Client: The target is methylated-DNA--protein-cysteine methyltransferase, a DNA repair protein, and the binder is a nanobody.

Target sequence: MTLSIEVYKKLLKVQKGKVTTYGDLAKAVGLKNGQRVIGMIMKNNPFPVIIPCHRVVKFNGEIGGYAYGEKIKSNMLSKEGITIKDGKILDFDIKKHSF

Starting nanobody: QVQLVESGGGLVQAGGSLRLSCAASGRNFDDYVVGWYRQAPGKQRELVAAILGDVIARYGDFVKGRFTISRGNAKNTVYLQMNSLSVEDTAVYYCAAARFNKGGGSMDYASAYQYWGQGTQVTVSS

Here is the predicted structure of the unmutated complex.
């Protein structure tokens, strides 16, 4: 099983209404300082939406980039019940998924 | 270099089932998306199903739960279980594969796939 598929399987556990971070996903698959590697894996996602890379955000709650643009990412998260103000997730600590 | 060989096509009555197989030669497919496309006469080639790893699957909208894509124990074979077949499913079914780590998003487009089989005919009679 490749690292990318392992990451996608962990990400599939992040349900609607929750988010994770690049760092937390890296940690969940045993990578130290793996945020950049996770970012590349998100960029290469072959099944957007089904593999919910839009639920991966920065460590400080900033939503960050997305394959189809930050505006679409914001809209998708909002439809899932996540409030975003000035590019940051409101109540971020409550919205984070635990691995 | 990857060669893909489809099997399991044939003639089946409406309401029946078929299982298509796609056998890959030469190497481990862990970092590949493997997909099934079909082409009916007078129509464009369309996505039926695609699989990444052992469980991450995507289906064309027309499938409506009737088909299941899976990967075999040997990891070199991908199956398409086709149930509740209708005349509209009559087509040549192609296996296709590509590495997903080459950047650029969705694998819904046939142009994203590097390797193609020769196809297997499925004919559904009423």

How does this design sit?

Consultant: Every structure and outcome here is computed rather than measured, so any of them may be mistaken. Numbering runs sequentially along each chain, with no antibody scheme.

The nanobody gathers around a target loop bearing Pro46 and Phe47. Binder residues Val33, Ala50, Leu52, Ile56 and Arg58 surround Phe47, with Leu52 also reaching the target's helical Ile5 and Tyr8. In CDR3, Phe100 rests against target Pro46, and Met107 makes a backbone hydrogen bond with it. In CDR2, Asp54 forms a salt bridge with target Lys9. This is our first template, meaning the best design so far, against which each round is judged.

Client: What happens with alanine 50 to methionine, glycine 53 to lysine and isoleucine 56 to phenylalanine?

Consultant: The calculation strongly disfavors them. In the template, Ala50 touches target Phe47, Ile56 lies against target Leu12, Phe47 and Ile51, and Gly53 grazes target Ile5. The variant has no reliable pose. Three larger side chains may overcrowd CDR2, though none can be blamed individually.

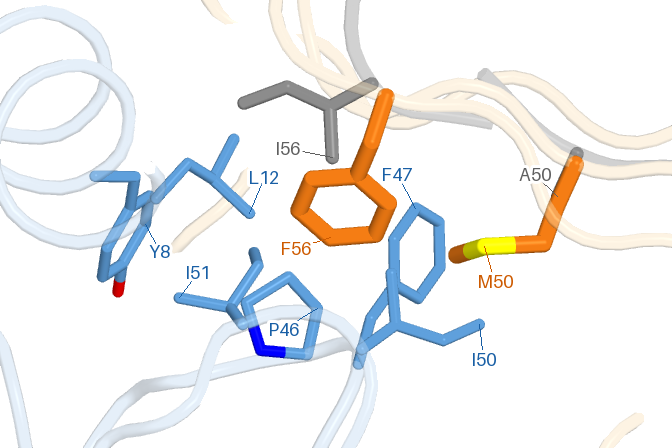
Isoleucine 56 to phenylalanine and alanine 50 to methionine, overlaid on the earlier pose near target Leu12 and Phe47, with old side chains gray, new ones orange and target residues blue. The close-ups each come from a single predicted structure, whose polar contacts are dashed; the discussion ignores those that don't recur across predictions.

Client: And valine 55 to glutamate?

Consultant: That is predicted to stabilize the complex. Valine simply leans against target Lys9. Glutamate keeps that contact and adds a salt bridge, so the lysine's positive charge now meets two CDR2 carboxylates, which probably explains the gain. Glu55 enters the template.

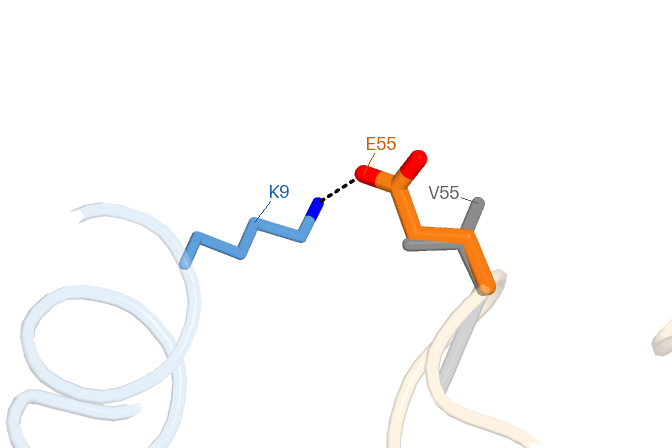
Valine 55 to glutamate beside target Lys9.

Client: How about arginine 58 to lysine, phenylalanine 100 to tyrosine and glycine 103 to serine?

Consultant: This variant underperforms in silico. Lys58 retains arginine's contacts with target Phe47 and Ile50. Tyr100 keeps target Ser4 and Pro46 but loses Tyr8, and Ser103 gives up glycine's backbone hydrogen bond to target Asn44. Either CDR3 loss could matter, and the template stays.

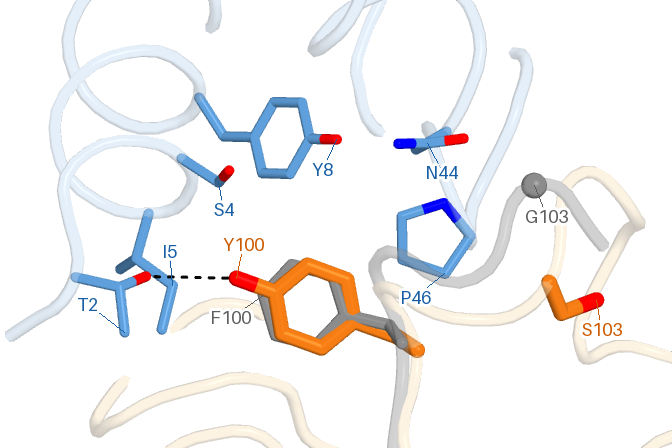
Phenylalanine 100 to tyrosine and glycine 103 to serine, with target Ser4, Tyr8, Asn44 and Pro46.

Client: What about leucine 52 to phenylalanine, serine 106 to aspartate and methionine 107 to aspartate?

Consultant: The result is far inferior by the score. In the template, Leu52 sits among target Ile5, Tyr8, Pro46 and Phe47, while Ser106 and Met107 cover the target loop from Pro46 to Pro48. The variant cannot be placed with confidence. Two negative charges against a nonpolar loop could be costly, as could the bulkier ring.

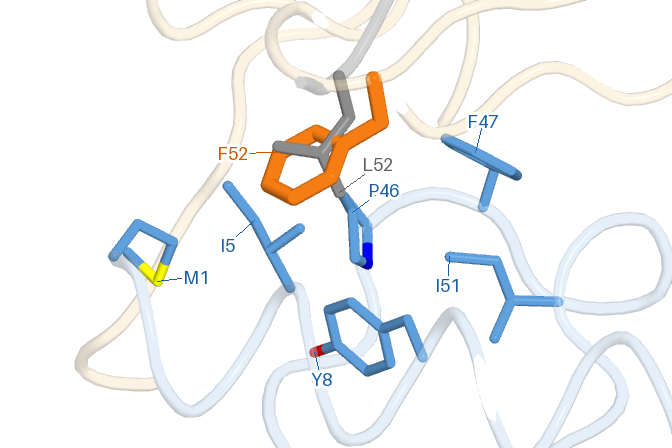
Leucine 52 to phenylalanine among target Ile5, Tyr8, Pro46 and Phe47.

Client: How does asparagine 101 to isoleucine fare?

Consultant: It is disfavored by the calculation. Asn101 in CDR3 only brushes target Ser4 and Asn44. Isoleucine keeps the faint Asn44 contact, and binder Lys102 settles against that same residue. These small shifts do not clearly explain the decline.

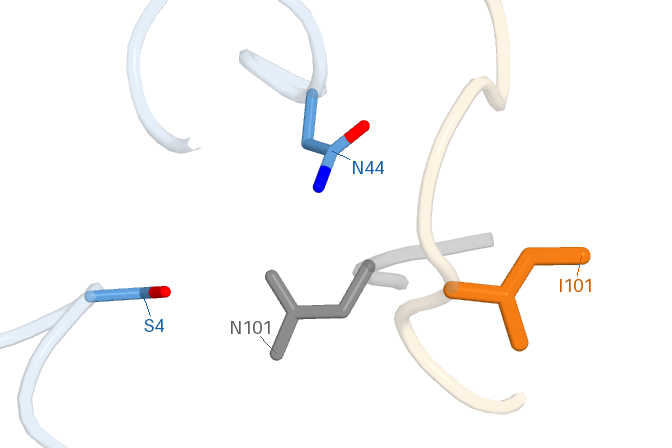
Asparagine 101 to isoleucine near target Ser4 and Asn44.

Client: Suppose the round combines arginine 58 to lysine, serine 106 to threonine and methionine 107 to alanine?

Consultant: That combination outperforms the template in silico, and all three mutations carry forward. Lys58 still meets target Phe47 and Ile50, and Thr106 still meets Pro48. Ala107 preserves contact with target Pro46 and Phe47, including the backbone hydrogen bond, suggesting that methionine's length is dispensable. Binder Phe100 loses target Ser4. The contacts reveal neither the source of the gain nor which mutation supplies it.

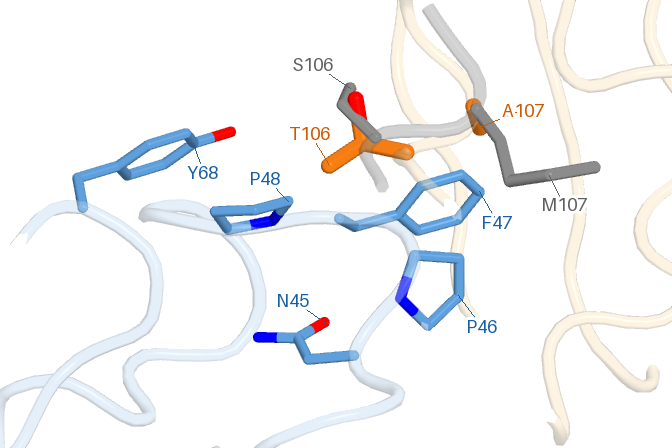
Serine 106 to threonine and methionine 107 to alanine along target Pro46, Phe47 and Pro48.

Client: What does phenylalanine 100 to tyrosine do alone?

Consultant: It is predicted to destabilize the complex. The ring remains on target Pro46 and picks up Ser4, so an added contact need not be a benefit. The hydroxyl may be awkward to accommodate, but the contacts leave that unsettled.

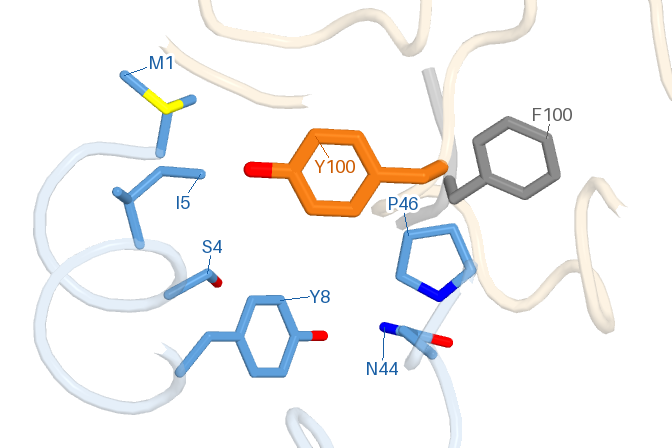
Phenylalanine 100 to tyrosine near target Ser4, Tyr8 and Pro46.

Client: And phenylalanine 100 to tyrosine with asparagine 101 to isoleucine and glycine 103 to serine?

Consultant: Together they underperform badly in silico. In the current template, Asn101 and Gly103 both make backbone hydrogen bonds to target Asn44. Both bonds vanish: Ile101 moves against target Pro46, Ser103 meets target Lys43, and Tyr100 leaves Pro46 without finding a lasting partner. CDR3 appears to slip out of position.

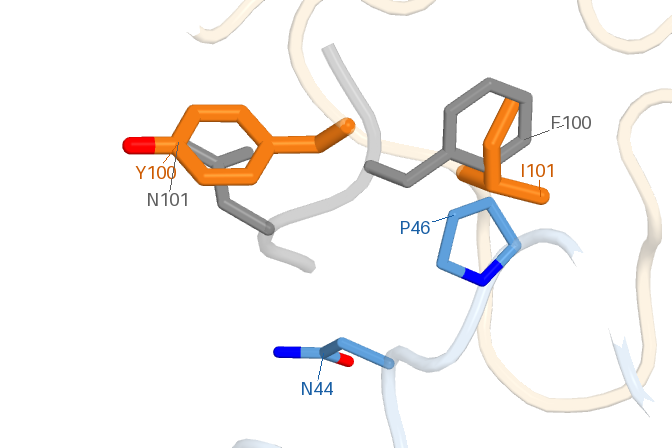
Phenylalanine 100 to tyrosine and asparagine 101 to isoleucine beside target Asn44 and Pro46.

Client: What comes of leucine 52 to phenylalanine, aspartate 54 to tryptophan and threonine 106 to histidine?

Consultant: They are predicted to destabilize the complex greatly. Phe52 keeps leucine's partners and adds target Pro46, while His106 keeps target Pro48 and adds Tyr68. Trp54, however, forfeits the salt bridge to target Lys9 and makes no consistent contact. Losing that charge pair is a plausible cause, although this round does not isolate it.

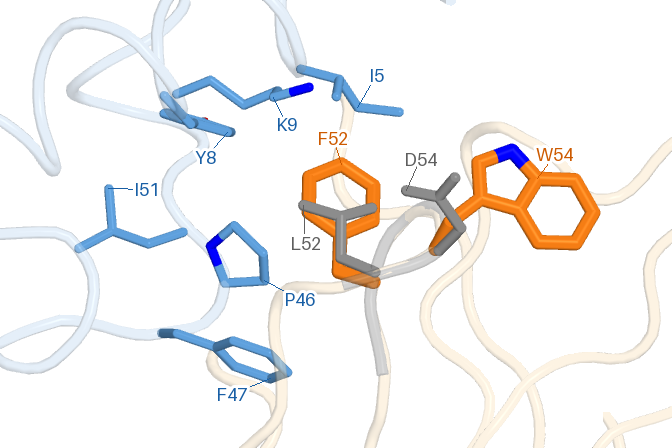
Leucine 52 to phenylalanine and aspartate 54 to tryptophan, with target Ile5, Tyr8, Lys9 and Phe47.

Client: What about leucine 52 to alanine?

Consultant: By the score it is far inferior, and no dependable pose emerges. Leucine links the target helix, at Ile5 and Tyr8, to Phe47 in the loop. A methyl group presumably cannot fill that hydrophobic space, making Leu52 a likely anchor.

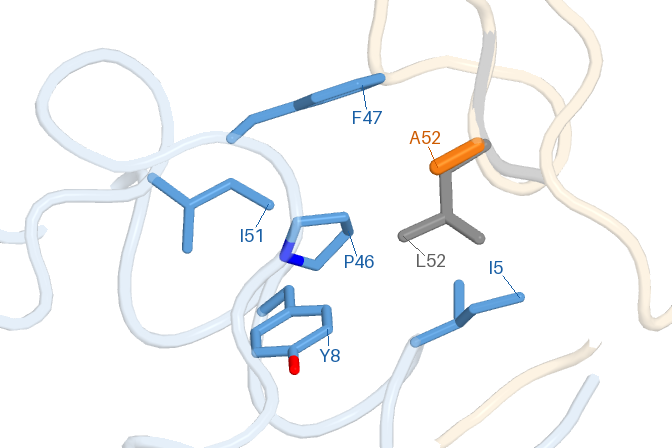
Leucine 52 to alanine, overlaid on the earlier pose among target Ile5, Tyr8 and Phe47.

Client: And glycine 103 to serine by itself?

Consultant: The calculation disfavors it. The backbone hydrogen bond from position 103 to target Asn44 disappears, although binder Phe100 regains target Ser4. Glycine permits backbone angles that other residues find difficult, and this bond may depend on them.

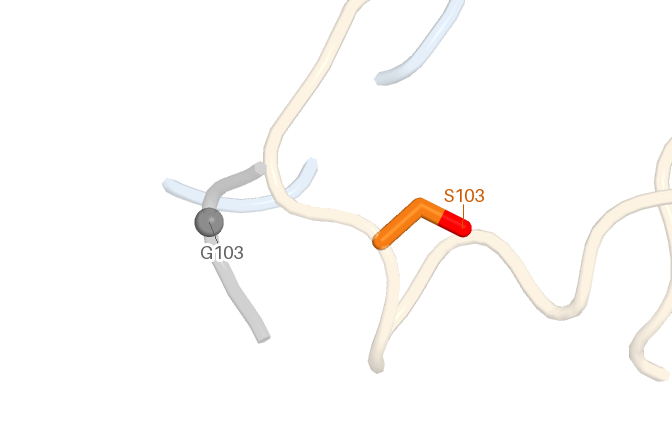
Glycine 103 to serine, with the old binder overlaid on the new pose and no target residue near enough to draw.

Client: How does asparagine 101 to isoleucine behave on this template?

Consultant: It is inferior by the score. Asn101's backbone hydrogen bond to target Asn44 gives way to a glancing contact, while binder Phe100 gains target Ser4 and Ile5. The extra packing apparently fails to compensate.

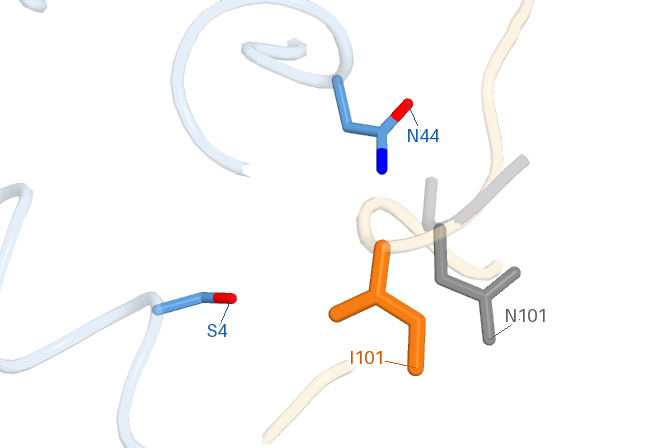
Asparagine 101 to isoleucine, shown with target Ser4 and Asn44.

Client: What if phenylalanine 100 to tyrosine and asparagine 101 to isoleucine come with lysine 102 to serine?

Consultant: That set is heavily disfavored by the calculation. Tyr100 touches target Ser4 as well as Pro46, Ile101 loses the hydrogen bond to target Asn44, and Ser102 skims Asn44 as lysine does. Two of these mutations are unfavorable singly, so serine's share is unclear.

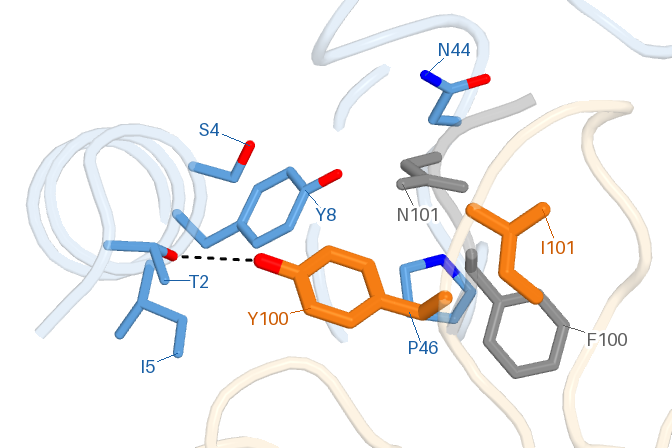
Phenylalanine 100 to tyrosine and asparagine 101 to isoleucine near target Ser4, Asn44 and Pro46.

Client: And valine 34 to methionine, asparagine 101 to isoleucine and glycine 105 to alanine?

Consultant: This variant is superior by the score and becomes the template. Position 34 in CDR1 has no persistent target contact with either side chain, and Ala105, like glycine, just grazes target Asn45. Here, though, Ile101 retains the backbone hydrogen bond to target Asn44. Met34, Ala105 or both may shape the loop so that isoleucine fits. A mutation that loses alone can thus belong to a favorable combination.

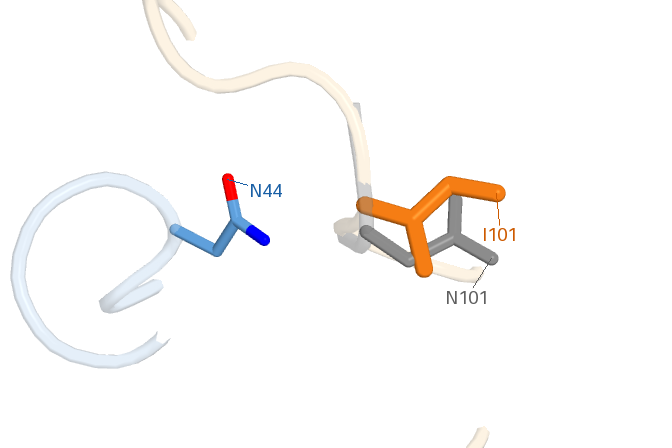
Asparagine 101 to isoleucine next to target Asn44.

Client: What does lysine 102 to threonine do?

Consultant: It underperforms by a wide margin in silico. Lysine has only marginal contact with target Lys43 and Asn44, and threonine with Asn44 alone, which hardly explains so large an effect. Branching near the backbone might disturb CDR3.

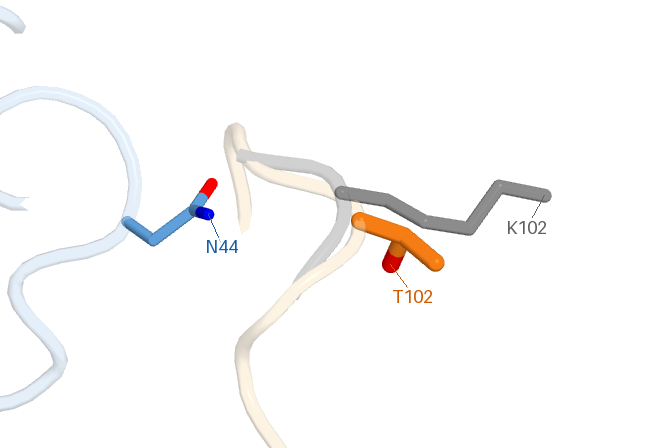
Lysine 102 to threonine near target Asn44.

Client: How about phenylalanine 100 to tryptophan, isoleucine 101 to asparagine and lysine 102 to tyrosine?

Consultant: A large destabilization of the complex is predicted. Trp100 extends beyond target Pro46 to Ser4 and Tyr8, binder Leu52 gains Pro46, and Tyr102 scarcely reaches target Asn44. Meanwhile, binder positions 101 and 103 both lose their hydrogen bonds to Asn44, and binder Asp31 leaves target Thr2. Broader packing seems a poor trade for those bonds.

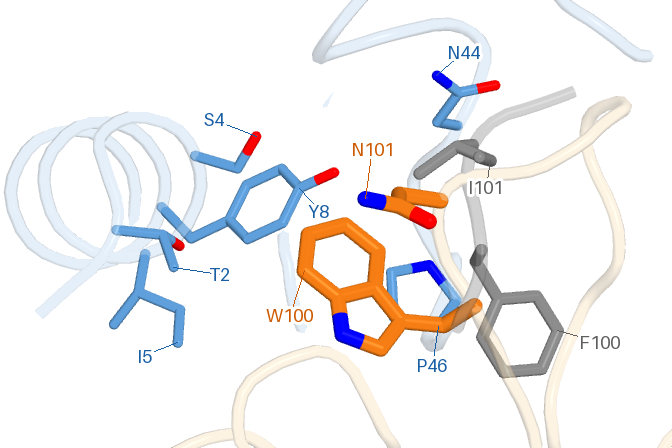
Phenylalanine 100 to tryptophan and isoleucine 101 to asparagine, with target Ser4, Tyr8, Asn44 and Pro46.

Client: And isoleucine 101 to leucine?

Consultant: Leucine is strongly disfavored by the calculation. It lies against target Pro46 instead of bonding to Asn44. Binder Phe100 loses Pro46, and Gly103 loses its own Asn44 bond. Moving a single branch point seems enough to rearrange the loop, perhaps because leucine takes Phe100's place.

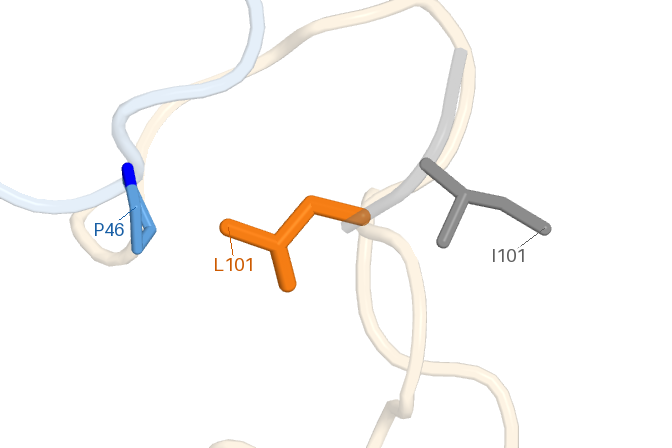
Isoleucine 101 to leucine beside target Pro46, with the old binder overlaid on the new pose.

Client: What happens with methionine 34 to valine, lysine 58 to arginine and alanine 107 to phenylalanine?

Consultant: The variant is markedly inferior by the score. Position 34 still lacks a stable target partner, and Arg58 keeps target Phe47 but loses Ile50. Phe107 rests on target Pro46, giving up the backbone hydrogen bond and the Phe47 contact. Binder Thr106 and Asp31 also lose target Pro48 and Thr2, respectively, although binder Leu52 and Phe100 gain contacts. The new ring may pry CDR3 away, but the two reversions could contribute.

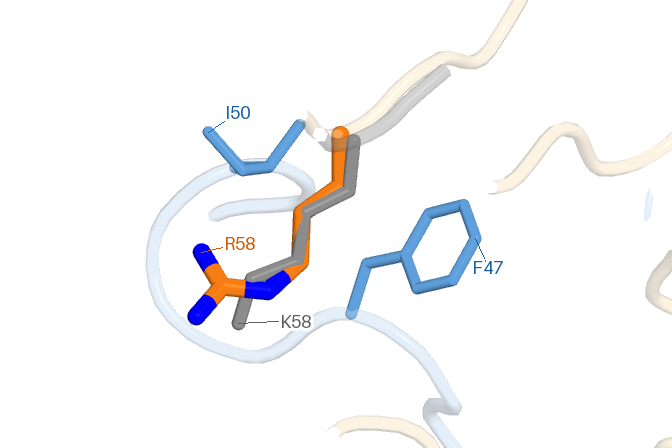
Lysine 58 to arginine beside target Phe47 and Ile50.

Client: What about alanine 50 to arginine, lysine 58 to threonine and phenylalanine 100 to tyrosine?

Consultant: They underperform severely in silico, leaving no trustworthy pose. In the template, Ala50 and Lys58 contact target Phe47, and Phe100 contacts target Pro46. Arginine may force bulk and charge into a tight nonpolar spot, threonine may be too short, and tyrosine is already unfavorable alone on an earlier template.

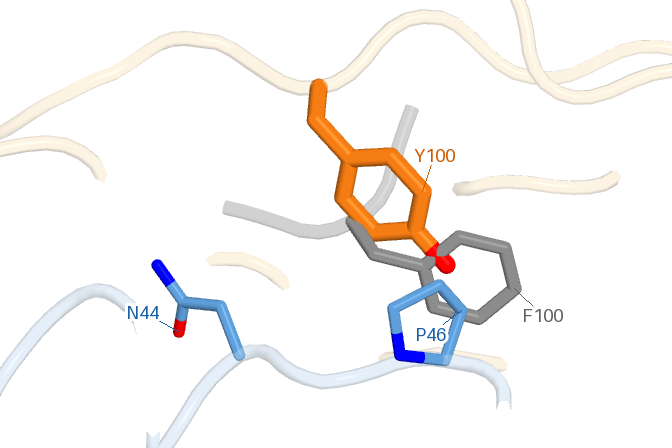
Phenylalanine 100 to tyrosine, overlaid on the earlier pose near target Asn44 and Pro46.

Client: Which design comes out best overall?

Consultant: The template carrying Met34, Glu55, Lys58, Ile101, Ala105, Thr106 and Ala107. It is far superior to the start by the score, and its interface is predicted with confidence.

Final nanobody: QVQLVESGGGLVQAGGSLRLSCAASGRNFDDYVMGWYRQAPGKQRELVAAILGDEIAKYGDFVKGRFTISRGNAKNTVYLQMNSLSVEDTAVYYCAAARFIKGGATADYASAYQYWGQGTQVTVSS

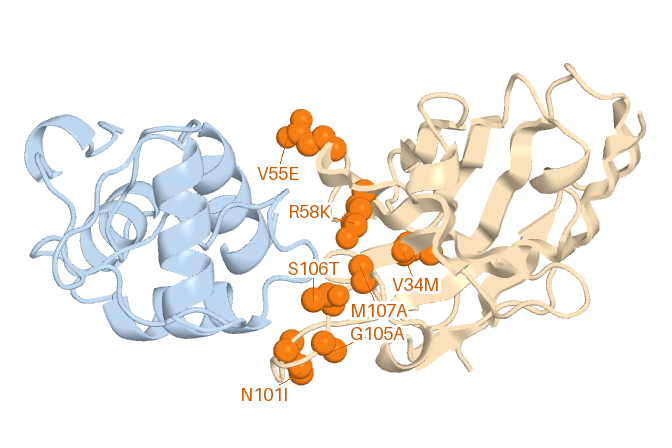
The whole final complex, with the target pale blue, the binder pale orange and side chains that differ from the start as orange spheres.

Client: So what does this target want from a binder?

Consultant: The predictions favor a close hydrophobic fit around target Pro46 and Phe47. On the binder, that means Val33, a small Ala50, aliphatic Leu52 and Ile56, the long side chain of Lys58, and phenylalanine at 100. They also favor acidic residues at binder positions 54 and 55, facing target Lys9.

In CDR3, they favor side chains compatible with backbone hydrogen bonds: Ile101 and Gly103 to target Asn44, and Ala107 to target Pro46, with Thr106 covering target Pro48. Ile101 is favored only in the company of Met34 and Ala105, and Lys102 is preferred to threonine despite its slight contact.

The calculations argue against shrinking binder Leu52 to alanine, and against tyrosine at 100, leucine at 101 or serine at 103. Less certainly, because the evidence comes from combined mutations, they discourage crowding CDR2, removing the charge at 54, and putting acidic or aromatic residues at 106 and 107.